# Supplementary Note: Computed Effects of Fv Edits Against the Phage Tail Tube Protein

Target, phage tail tube protein (possibly one domain of it): MAIDHNGTPLINGILHSWASIQVAIQGVPLTGITSIEYEDKQEISNKYGAGRYPVGRGVGRITPTAKLTLYLDEVNLLQAKSKTGRLQDLGMFDVLVGYLHPTTGLITYDKVRNCHFSDNARKVKEGDTDIQVELELIPSHIEWGIKA

Starting antibody Fv, heavy chain (HC) then light chain (LC), each numbered sequentially: VH: QVQLQQSDAELVKPGASVKISCKASGYRFTRNFLHWAKQKPEQGLEWIGYIIPEEGFSKYNEKFKGKATLTADKSSSTAYMQLNSLTSEDSAVYFCKRFFMGHWGQGTTLTVSS VL: DIQMTQSPASLSVSVGETVTITCRASENIENFLAWYQQKQGKSPQLLVYAGSNLADGVPSRFSGSGSGTQYSLKINSLQSEDFGSYYCQHEFLGLLTFGGGTRLEIK

Structure prediction before any mutation:
């Protein structure tokens, strides 16, 4: 079984199909989503004394990041839930990313915790029919590999 | 406005096959799960399976493997359920249902009678 | 597989009373739970989605609550149009499970 560098299991053959992946905000699926990215990175460095080789290892801060891309009509639905019409004013929410294993039927999910929208943007060209909006999230941490 | 319009009621003989249609409008038909459910008179709802029209991928409740076949026509935004080798146990109302948001077809009554 | 146990199976109550219907999931379902009302001869109509969100056009006397494995639908001050059948439904990654249903009848 292959895994990515963040420890997320790759679903054999299914990552090419949205049928095996479900993204939801607090129990509400995002059907108008075209991409989701999330990772955490921990600073890990070697510590040196007088010699050539490290004498220990430093473990630093964990920096989580997340980004999603939505069709414009999905963005408009989310904005309608905000009293101000701004995505950034929706407050904190969790993002759930579920994965279905195609042969075992096992479902696992990751939780991207305590997210805020940090931006809202539009990029529209003449002739575009399916406008997609890339949105950055500010999570506090990621819970990986929860069994459903 | 999301709408799921199912084909008319069917009266068929045992052993025959029937194909029930569900025409969708008002949402992204091709990328969403479309479910089918069965309900016998005075009974609960039973999940049959789903199809993802974009890929033609379908998954079935084990009870309905071999009985039901799910297909879709992306160009007409229409899903189909074929039921084979009909018996009186197949007499029921059949619903199509959109993924999540609670939109259901009006139901198609199937009566299998000799 | 997720199993949904809905209770009670039936209730006989009077207009104006308050009722609570429950669903228990065999595992944490992370608020992927909906409540439906079904009148005889009709398709189910959404009342509550994601555990507690009231669907558009549904009267405020309906409310959903719960989390994890236990969810409830509460109907305050029943009206004559509220009699019928009620179902909870779980759906995640295309797998769909219905509760056994609750028949709500006038006393």
């Amino acid at each position: 079984m292959a895994i990515d560098h963040n420890g997320t299991p790759l679903i054999n053959g299914i990552l090419h199909s949205w049928a095996s992946i479900q993204v939801a905000i607090q129990g509400v699926p995002l059907t108008g989503i075209t991409s989701i990215e999330y990772e955490d990175k921990q600073e890990i460095s070697n510590k040196y004394g007088a010699g050539r080789y490290p004498v220990g290892r430093g473990v630093g801060r964990i920096t989580p990041t997340a980004k999603l891309t939505l069709y414009l009509d999905e963005v408009n639905l989310l904005q309608a839930k905000s009293k101000t019409g701004r995505l950034q004013d929706l407050g904190m929410f969790d993002v759930l990313v579920g994965y279905l294993h195609p042969t075992t039927g096992l479902i696992t999910y990751d939780k991207v915790r305590n997210c805020h929208f940090s931006d809202n943007a539009r990029k529209v060209k003449e002739g575009d029919t399916d406008i997609q909006v890339e949105l950055e999230l500010i999570p506090s941490h990621i819970e990986w590999g929860i069994k459903a | 406005q999301v709408q799921l319009q199912q084909s008319d009621a069917e009266l068929v003989k045992p052993g025959a096959s029937v194909k029930i249609s569900c025409k969708a409008s008002g949402y992204r038909f091709t990328r969403n799960f479309l479910h089918w459910a069965k309900q016998k008179p005075e009974q609960g709802l039973e999940w049959i399976g789903y199809i993802i029209p974009e890929e033609g991928f379908s998954k079935y409740n084990e009870k309905f493997k071999g009985k039901a076949t799910l297909t879709a026509d992306k160009s007409s935004s229409t899903a189909y359920m074929q039921l084979n080798s009909l018996t009186s146990e197949d007499s029921a109302v059949y619903f199509c249902k959109r993924f999540f948001m609670g939109h259901w077809g009006q139901g198609t009554t199937l009566t299998v009678s000799s | 597989d997720i199993q949904m146990t809905q209770s009670p199976a039936s209730l006989s109550v009077s207009v104006g009373e308050t009722v609570t219907i429950t669903c228990r999931a065999s595992e944490n379902i992370e608020n992927f739970l909906a409540w439906y009302q079904q009148k005889q001869g009709k398709s189910p109509q959404l009342l509550v989605y994601a555990g507690s969100n009231l669907a558009d056009g549904v009267p405020s006397r309906f409310s959903g609550s719960g989390s994890g494995t236990q969810y409830s639908l509460k109907i305050n001050s029943l009206q004559s149009e509220d009699f019928g059948s009620y179902y909870c439904q779980h759906e995640f990654l295309g797998l769909l499970t219905f509760g056994g249903g609750t028949r709500l009848e006038i006393k």

All structures and binding effects described here were computed with a model, and none was measured.

## 1. HC R28K / LC N31L / LC L93Y

The first mutant joined HC R28K in CDR-H1, LC N31L in CDR-L1 and LC L93Y in CDR-L3. Predicted binding was weaker than for the starting design, which remained the reference. HC Arg28 had packed against target Tyr71 and formed a salt bridge with target Asp73; Lys28 held no steady contact. LC Leu31 packed on target Gln26, where Asn31 had only grazed Gly27. LC Tyr93 kept most of the packing of Leu93 and its backbone hydrogen bond to target Gln22, and its side chain added hydrogen bonds to the backbone of Ser20 and Ile21. The combination does not show which edit was costly.

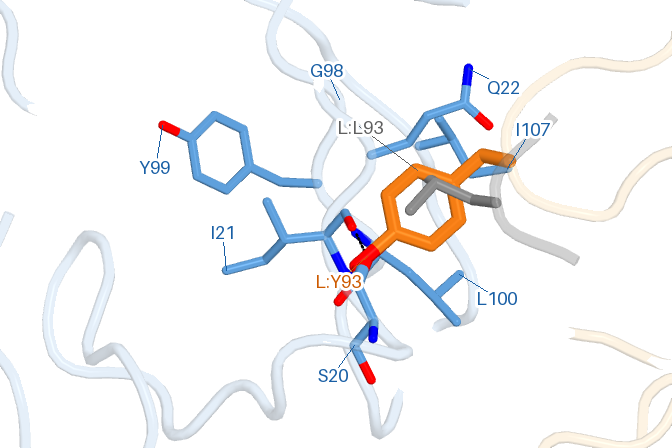
LC L93Y, with the old side chain in gray, the new one in orange and target residues, including Ser20, Ile21 and Gln22, in blue. In every panel, a dashed line is a polar contact in that particular model; some don't hold up in repeat predictions, and the text doesn't count them.

## 2. LC E30Y / LC N31T / LC L93F

This mutant carried LC E30Y and LC N31T in CDR-L1 with LC L93F in CDR-L3. The combination was strongly disfavored by the calculation, and the reference stayed unchanged. In the reference, LC Glu30 packed on target Leu96 and Tyr109, hydrogen-bonded to Tyr109 and formed a salt bridge with Lys111. LC Leu93 packed across a broad patch from Ser20 to Ile107. The model could not place the mutant reliably, so its new contacts cannot be interpreted. Loss of the negative charge facing Lys111 may have contributed, but the three edits were not separated.

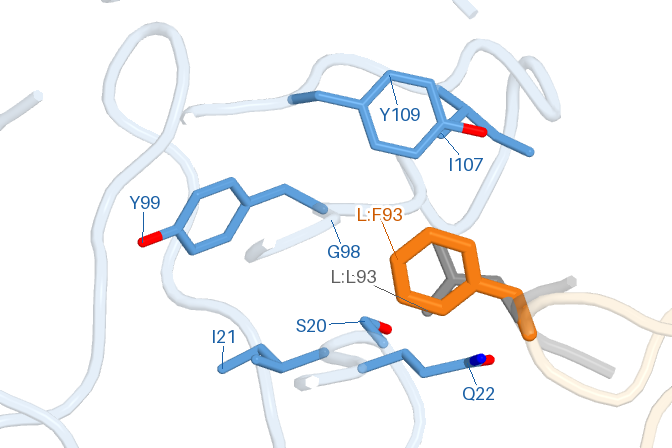
LC L93F beside target Ser20, Ile21, Gln22, Gly98, Tyr99, Ile107 and Tyr109.

## 3. LC E30D

LC E30D, a single edit in CDR-L1, was computed to be unfavorable, so Glu30 was retained in the reference. Asp30 preserved the salt bridge with target Lys111, the hydrogen bond to Tyr109 and the packing on Leu96. What disappeared was the packing on Tyr109. The likely reason is length: aspartate carries the same charge on a shorter side chain, which appears to fill this site less well.

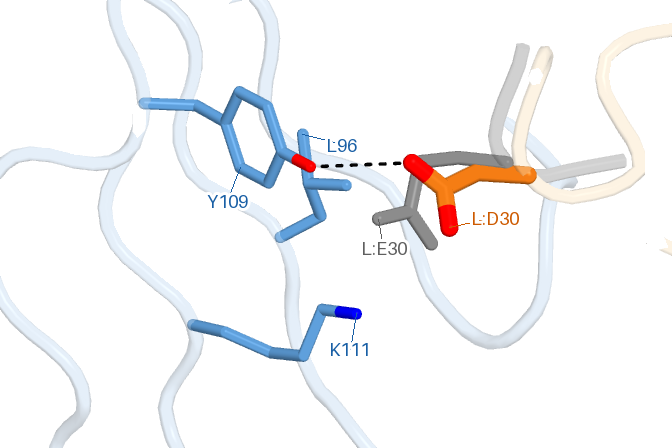
LC E30D beside target Leu96, Tyr109 and Lys111.

## 4. HC R28K / HC F99Y / LC E30Y

Here HC R28K in CDR-H1, HC F99Y in CDR-H3 and LC E30Y in CDR-L1 were combined. The modelled interaction became much weaker, and none of the edits was carried forward. HC Phe99 had packed on target Pro29 and Thr31, while HC Arg28 and LC Glu30 had made the salt bridges to Asp73 and Lys111. Again the mutant had no dependable predicted placement, so the fate of these contacts is unknown. LC E30Y was common to this mutant and mutant 2, which makes it a suspect, but neither test isolated it.

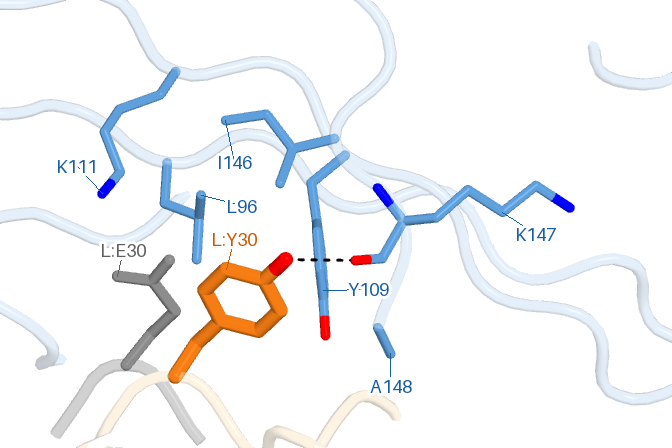
LC E30Y beside target Leu96, Tyr109, Lys111, Ile146, Lys147 and Ala148.

## 5. LC A50Y

LC A50Y placed a large aromatic residue in CDR-L2. Predicted binding weakened, and the reference kept Ala50. Locally, the edit added contact: Ala50 packed on target Gly27, and Tyr50 packed on both Gln26 and Gly27. Elsewhere, HC Glu55 lost its hydrogen bond to target Ser17, LC Glu30 lost its hydrogen bond to Tyr109, and LC Leu93 no longer packed on Gly98. New packing by HC Arg31 on Tyr71, LC Asn28 on Ala148 and LC Phe92 on Gly98 did not compensate in the calculation. The bulk of tyrosine may have disturbed the surrounding fit.

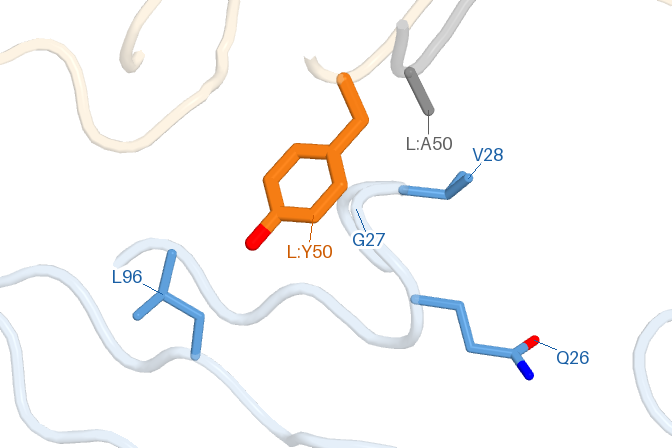
LC A50Y beside target Gln26, Gly27, Val28 and Leu96.

## 6. HC R28K

HC R28K was tested alone in CDR-H1. It was computed to be favorable, and the mutant became the new reference. The contacts do not explain this gain. Arg28 had packed on target Tyr71 and paired with Asp73, whereas Lys28, still positively charged, made no steady contact. Farther away, HC Phe33 gained packing on target Leu100, and HC Ile52 lost its packing on Ala19.

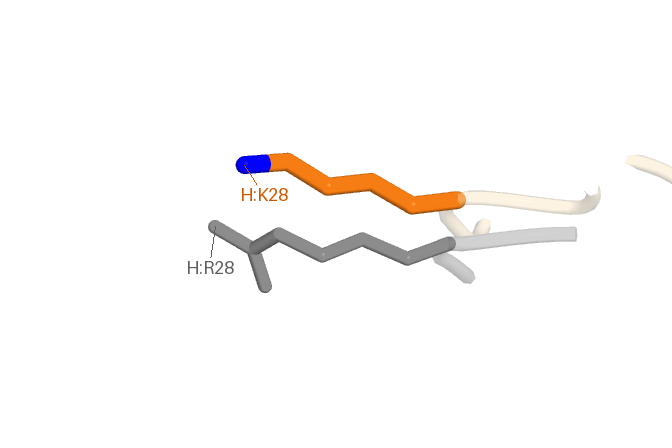
HC R28K, with the old binder laid onto the new pose and no target residue close enough to be drawn.

## 7. LC F92W

LC F92W exchanged one aromatic residue for a larger one in CDR-L3. The calculation disfavored it, and Phe92 stayed in the reference. Phe92 packed on target Gln22, Ile107, Tyr109 and Ala148; Trp92 packed on Gln22 and Ala24 only. Neighboring LC Leu93 also lost its packing on Leu100. Tryptophan is aromatic too, so its greater size is the more likely problem.

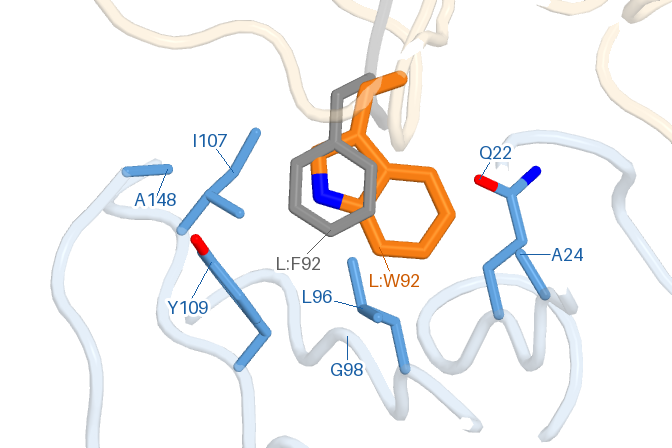
LC F92W beside target Gln22, Ala24, Leu96, Gly98, Ile107, Tyr109 and Ala148.

## 8. LC L93E

LC L93E introduced a negative charge in CDR-L3. The modelled interaction got weaker, and the reference was not replaced. Leu93 had packed on target Ser20, Ile21, Gln22, Gly98, Tyr99, Leu100 and Ile107, with a backbone hydrogen bond to Gln22. Glu93 instead packed on Leu106, formed a salt bridge with Lys147 and made backbone hydrogen bonds to Ile107 and Tyr109. The whole pose shifted: HC Tyr50 and HC Glu55 gained hydrogen bonds to the backbone of Gly105 and Ser17, respectively, while LC Glu30 lost its contacts with Tyr109. A charged side chain probably suited the largely nonpolar patch under Leu93 poorly, despite its new salt bridge.

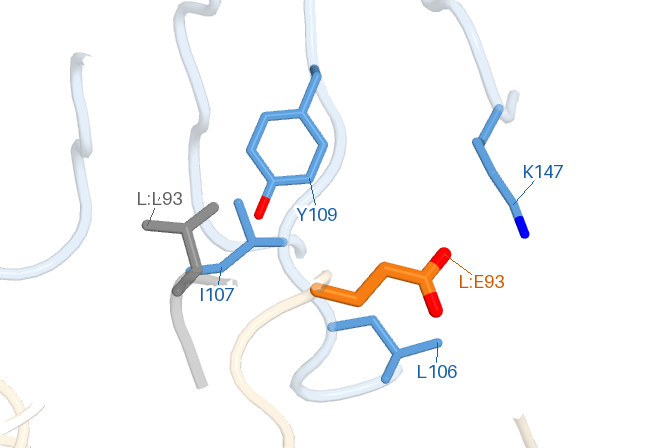
LC L93E beside target Leu106, Ile107, Tyr109 and Lys147, with the old binder laid onto the new pose.

## 9. LC E30D

LC E30D was repeated in the reference that now carried HC Lys28. It was again computed to be unfavorable, and Glu30 was kept. Glu30 packed on target Leu96, Tyr109 and Lys111; Asp30 packed on Leu96 alone. The hydrogen bond to Tyr109 and the salt bridge with Lys111 both survived. As before, the shorter side chain plausibly accounts for the lost packing.

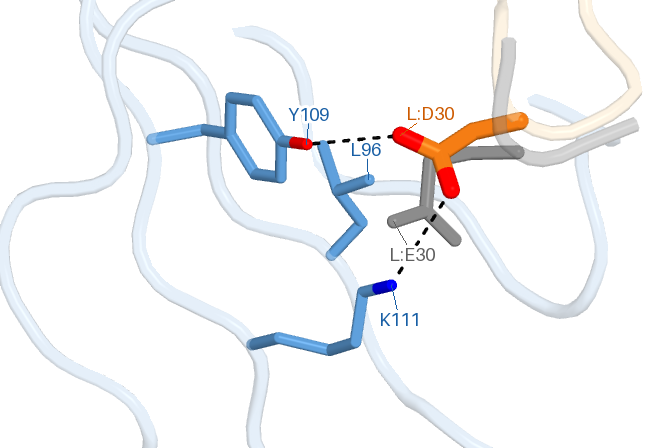
LC E30D in the updated reference beside target Leu96, Tyr109 and Lys111.

## 10. LC E30H

At the same CDR-L1 position, LC E30H replaced the acid with an aromatic, nitrogen-containing ring. Predicted binding was far weaker, leaving the reference as it was. His30 still packed on target Leu96 and Tyr109, but the hydrogen bond to Tyr109 and the salt bridge with Lys111 were gone. The pose shifted as well, costing HC Phe33 its packing on Leu100 and LC Leu95 its packing on Ile107. The loss of negative charge opposite a lysine is a reasonable explanation.

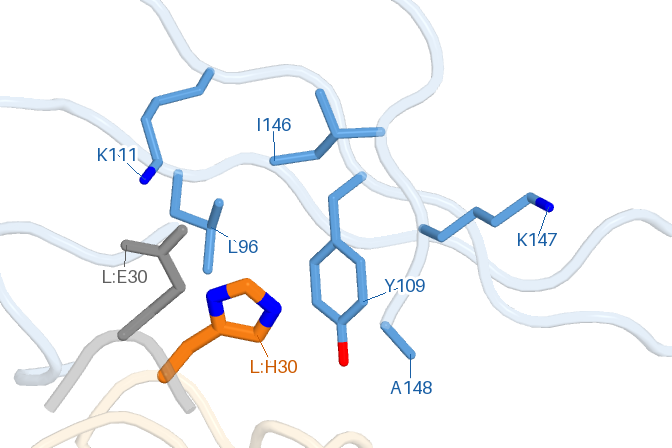
LC E30H beside target Leu96, Tyr109, Lys111, Ile146, Lys147 and Ala148.

## 11. HC F33L / LC N31L / LC A50G

This mutant combined HC F33L in CDR-H1, LC N31L in CDR-L1 and LC A50G in CDR-L2. Together they were favored by the calculation, and all three entered the new reference. HC Phe33 had packed on target Leu100, while Leu33 made only slight contact there and with Ala19. LC Leu31 packed on Gln26, which Asn31 had merely brushed. LC Gly50 touched Gln26, Gly27 and Val28 lightly. In addition, HC Arg31 gained packing on Trp18 and HC Phe100 on Thr31. The gain cannot be assigned to any single edit.

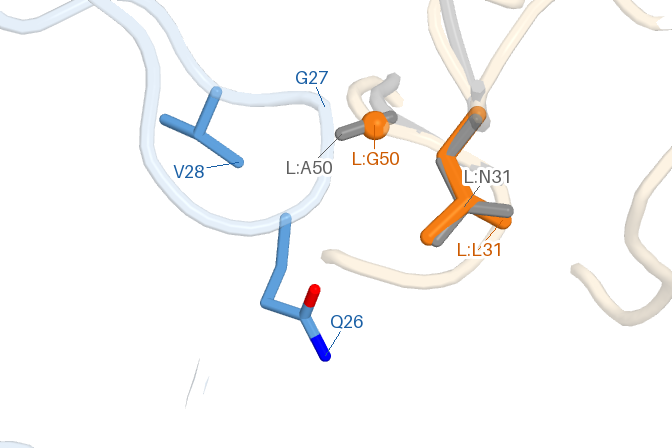
LC N31L and LC A50G beside target Gln26, Gly27 and Val28.

## 12. LC G94M

LC G94M gave a CDR-L3 glycine a long side chain. It was computed to be strongly unfavorable, and Gly94 remained in the reference. Gly94 had only skimmed target Leu100 and Ile107, whereas Met94 packed on Ser20 and Leu100. The pose shifted, however: LC Phe92 lost its packing on Gln22 and Ile107, and LC Glu30 lost its packing on Tyr109. New contacts included a hydrogen bond from the HC Arg31 side chain to the backbone of Ile33. There was probably too little room for the added bulk.

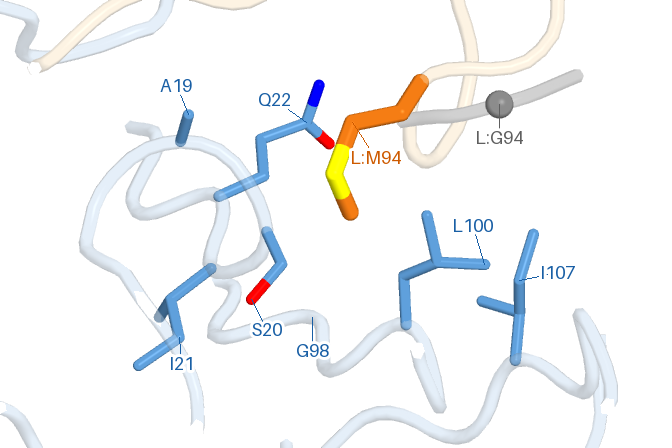
LC G94M beside target Ala19, Ser20, Ile21, Gln22, Gly98, Leu100 and Ile107.

## 13. HC R31K

HC R31K swapped one positively charged residue for another in CDR-H1. It was computed to be essentially neutral, and the reference kept Arg31. Arg31 packed on target Trp18 and shared a backbone-to-backbone hydrogen bond with Ala19. Lys31 made only light contact with both residues. The conserved charge may matter more here than the exact packing.

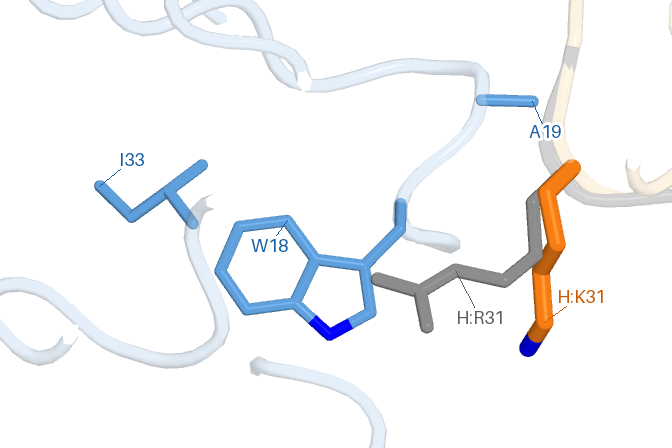
HC R31K beside target Trp18, Ala19 and Ile33.

## 14. LC Y49R

LC Y49R altered a framework residue at the edge of the interface. The modelled interaction was much weaker, and Tyr49 was retained. Tyr49 packed on target Val28, but Arg49 scarcely reached it. LC Asn53 picked up some packing on Val28 instead. A charged side chain is presumably a poor substitute for an aromatic one against valine.

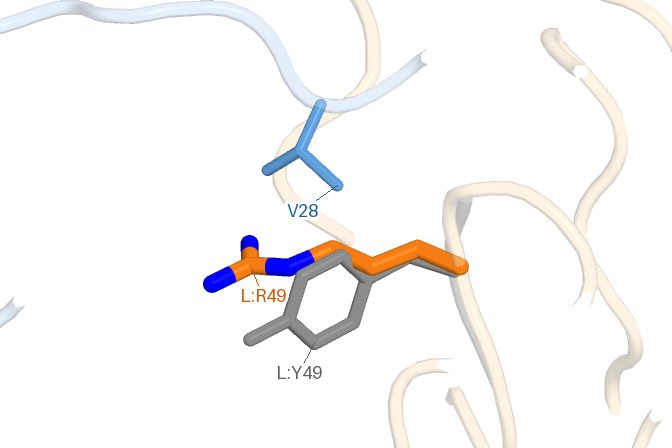
LC Y49R beside target Val28.

## 15. LC L31K

LC L31K replaced a nonpolar CDR-L1 residue with a charged one. Predicted binding was practically unchanged, so the reference kept Leu31. Both side chains packed on target Gln26, which may explain the tolerance. Two contacts elsewhere were lost, HC Arg31 with Trp18 and LC Glu30 packing with Tyr109, with little computed effect.

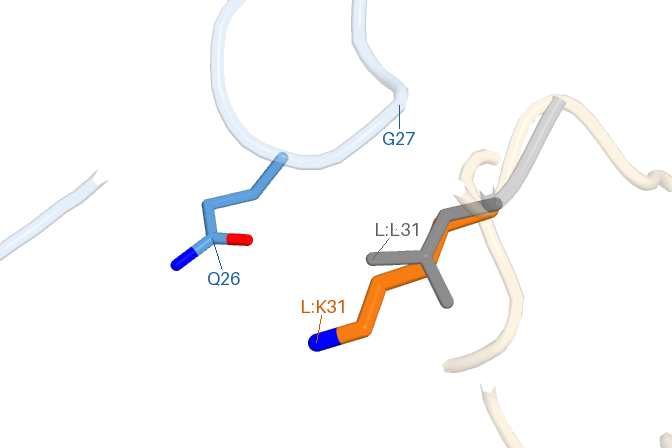
LC L31K beside target Gln26 and Gly27.

## 16. HC F57L / LC F92L / LC L93F

The mutant joined HC F57L in CDR-H2 with LC F92L and LC L93F in CDR-L3. It was strongly disfavored by the calculation, and the reference stood. HC Phe57 had packed on target Pro102, Thr103, Thr104 and Gly105; Leu57 held no steady contact. LC Phe92 had packed on Gln22, Gly98, Ile107, Tyr109 and Ala148, of which Leu92 kept only Ile107. LC Phe93 reproduced the contacts of Leu93. The pose also shifted, and LC Glu30 lost its hydrogen bond to Tyr109. Reduced aromatic packing at HC 57 and LC 92 is a likely cause, although the edits were not tested separately.

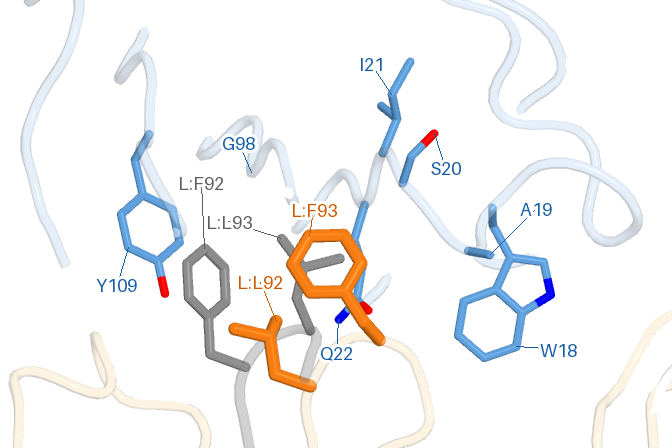
LC F92L and LC L93F beside target Trp18, Ala19, Ser20, Ile21, Gln22, Gly98 and Tyr109.

## Overall best design

The best design was the mutant from section 11, carrying HC R28K/F33L and LC N31L/A50G. Its predicted binding was far stronger than that of the starting design, with a confidently modelled interface.

Best design, HC then LC: VH: QVQLQQSDAELVKPGASVKISCKASGYKFTRNLLHWAKQKPEQGLEWIGYIIPEEGFSKYNEKFKGKATLTADKSSSTAYMQLNSLTSEDSAVYFCKRFFMGHWGQGTTLTVSS VL: DIQMTQSPASLSVSVGETVTITCRASENIELFLAWYQQKQGKSPQLLVYGGSNLADGVPSRFSGSGSGTQYSLKINSLQSEDFGSYYCQHEFLGLLTFGGGTRLEIK

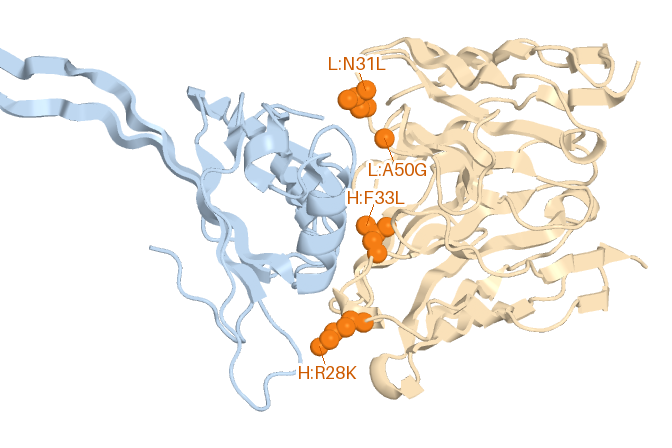
The whole final complex, with the target in pale blue, the binder in pale orange and the side chains that differ from the start as orange spheres.

## What this target wants from a binder

The predictions favor a light chain that presents a full-length acid at position 30, facing target Lys111 and Tyr109. Aspartate was weaker twice and histidine much weaker; tyrosine appeared only in failed combinations. LC 92 favors phenylalanine over tryptophan, and LC 93 favors leucine over glutamate on the patch around Gln22 and Ile107. Leucine at 92, and tyrosine or phenylalanine at 93, were tried only in unfavorable combinations. LC 49 favors tyrosine against Val28.

Bulk is best avoided at LC 94, where glycine was favored, and at LC 50, where tyrosine was unfavorable and glycine arrived within a favorable combination. LC 31 accepted leucine or lysine, and HC 31 arginine or lysine. HC 28 favored lysine over arginine for reasons the contacts do not reveal.

HC Phe57, near Pro102 to Gly105, and HC Phe99 and Phe100, near Pro29, appear to supply useful aromatic packing. That lesson is tentative, because Phe57 and Phe99 were changed only alongside other residues and Phe100 was never changed.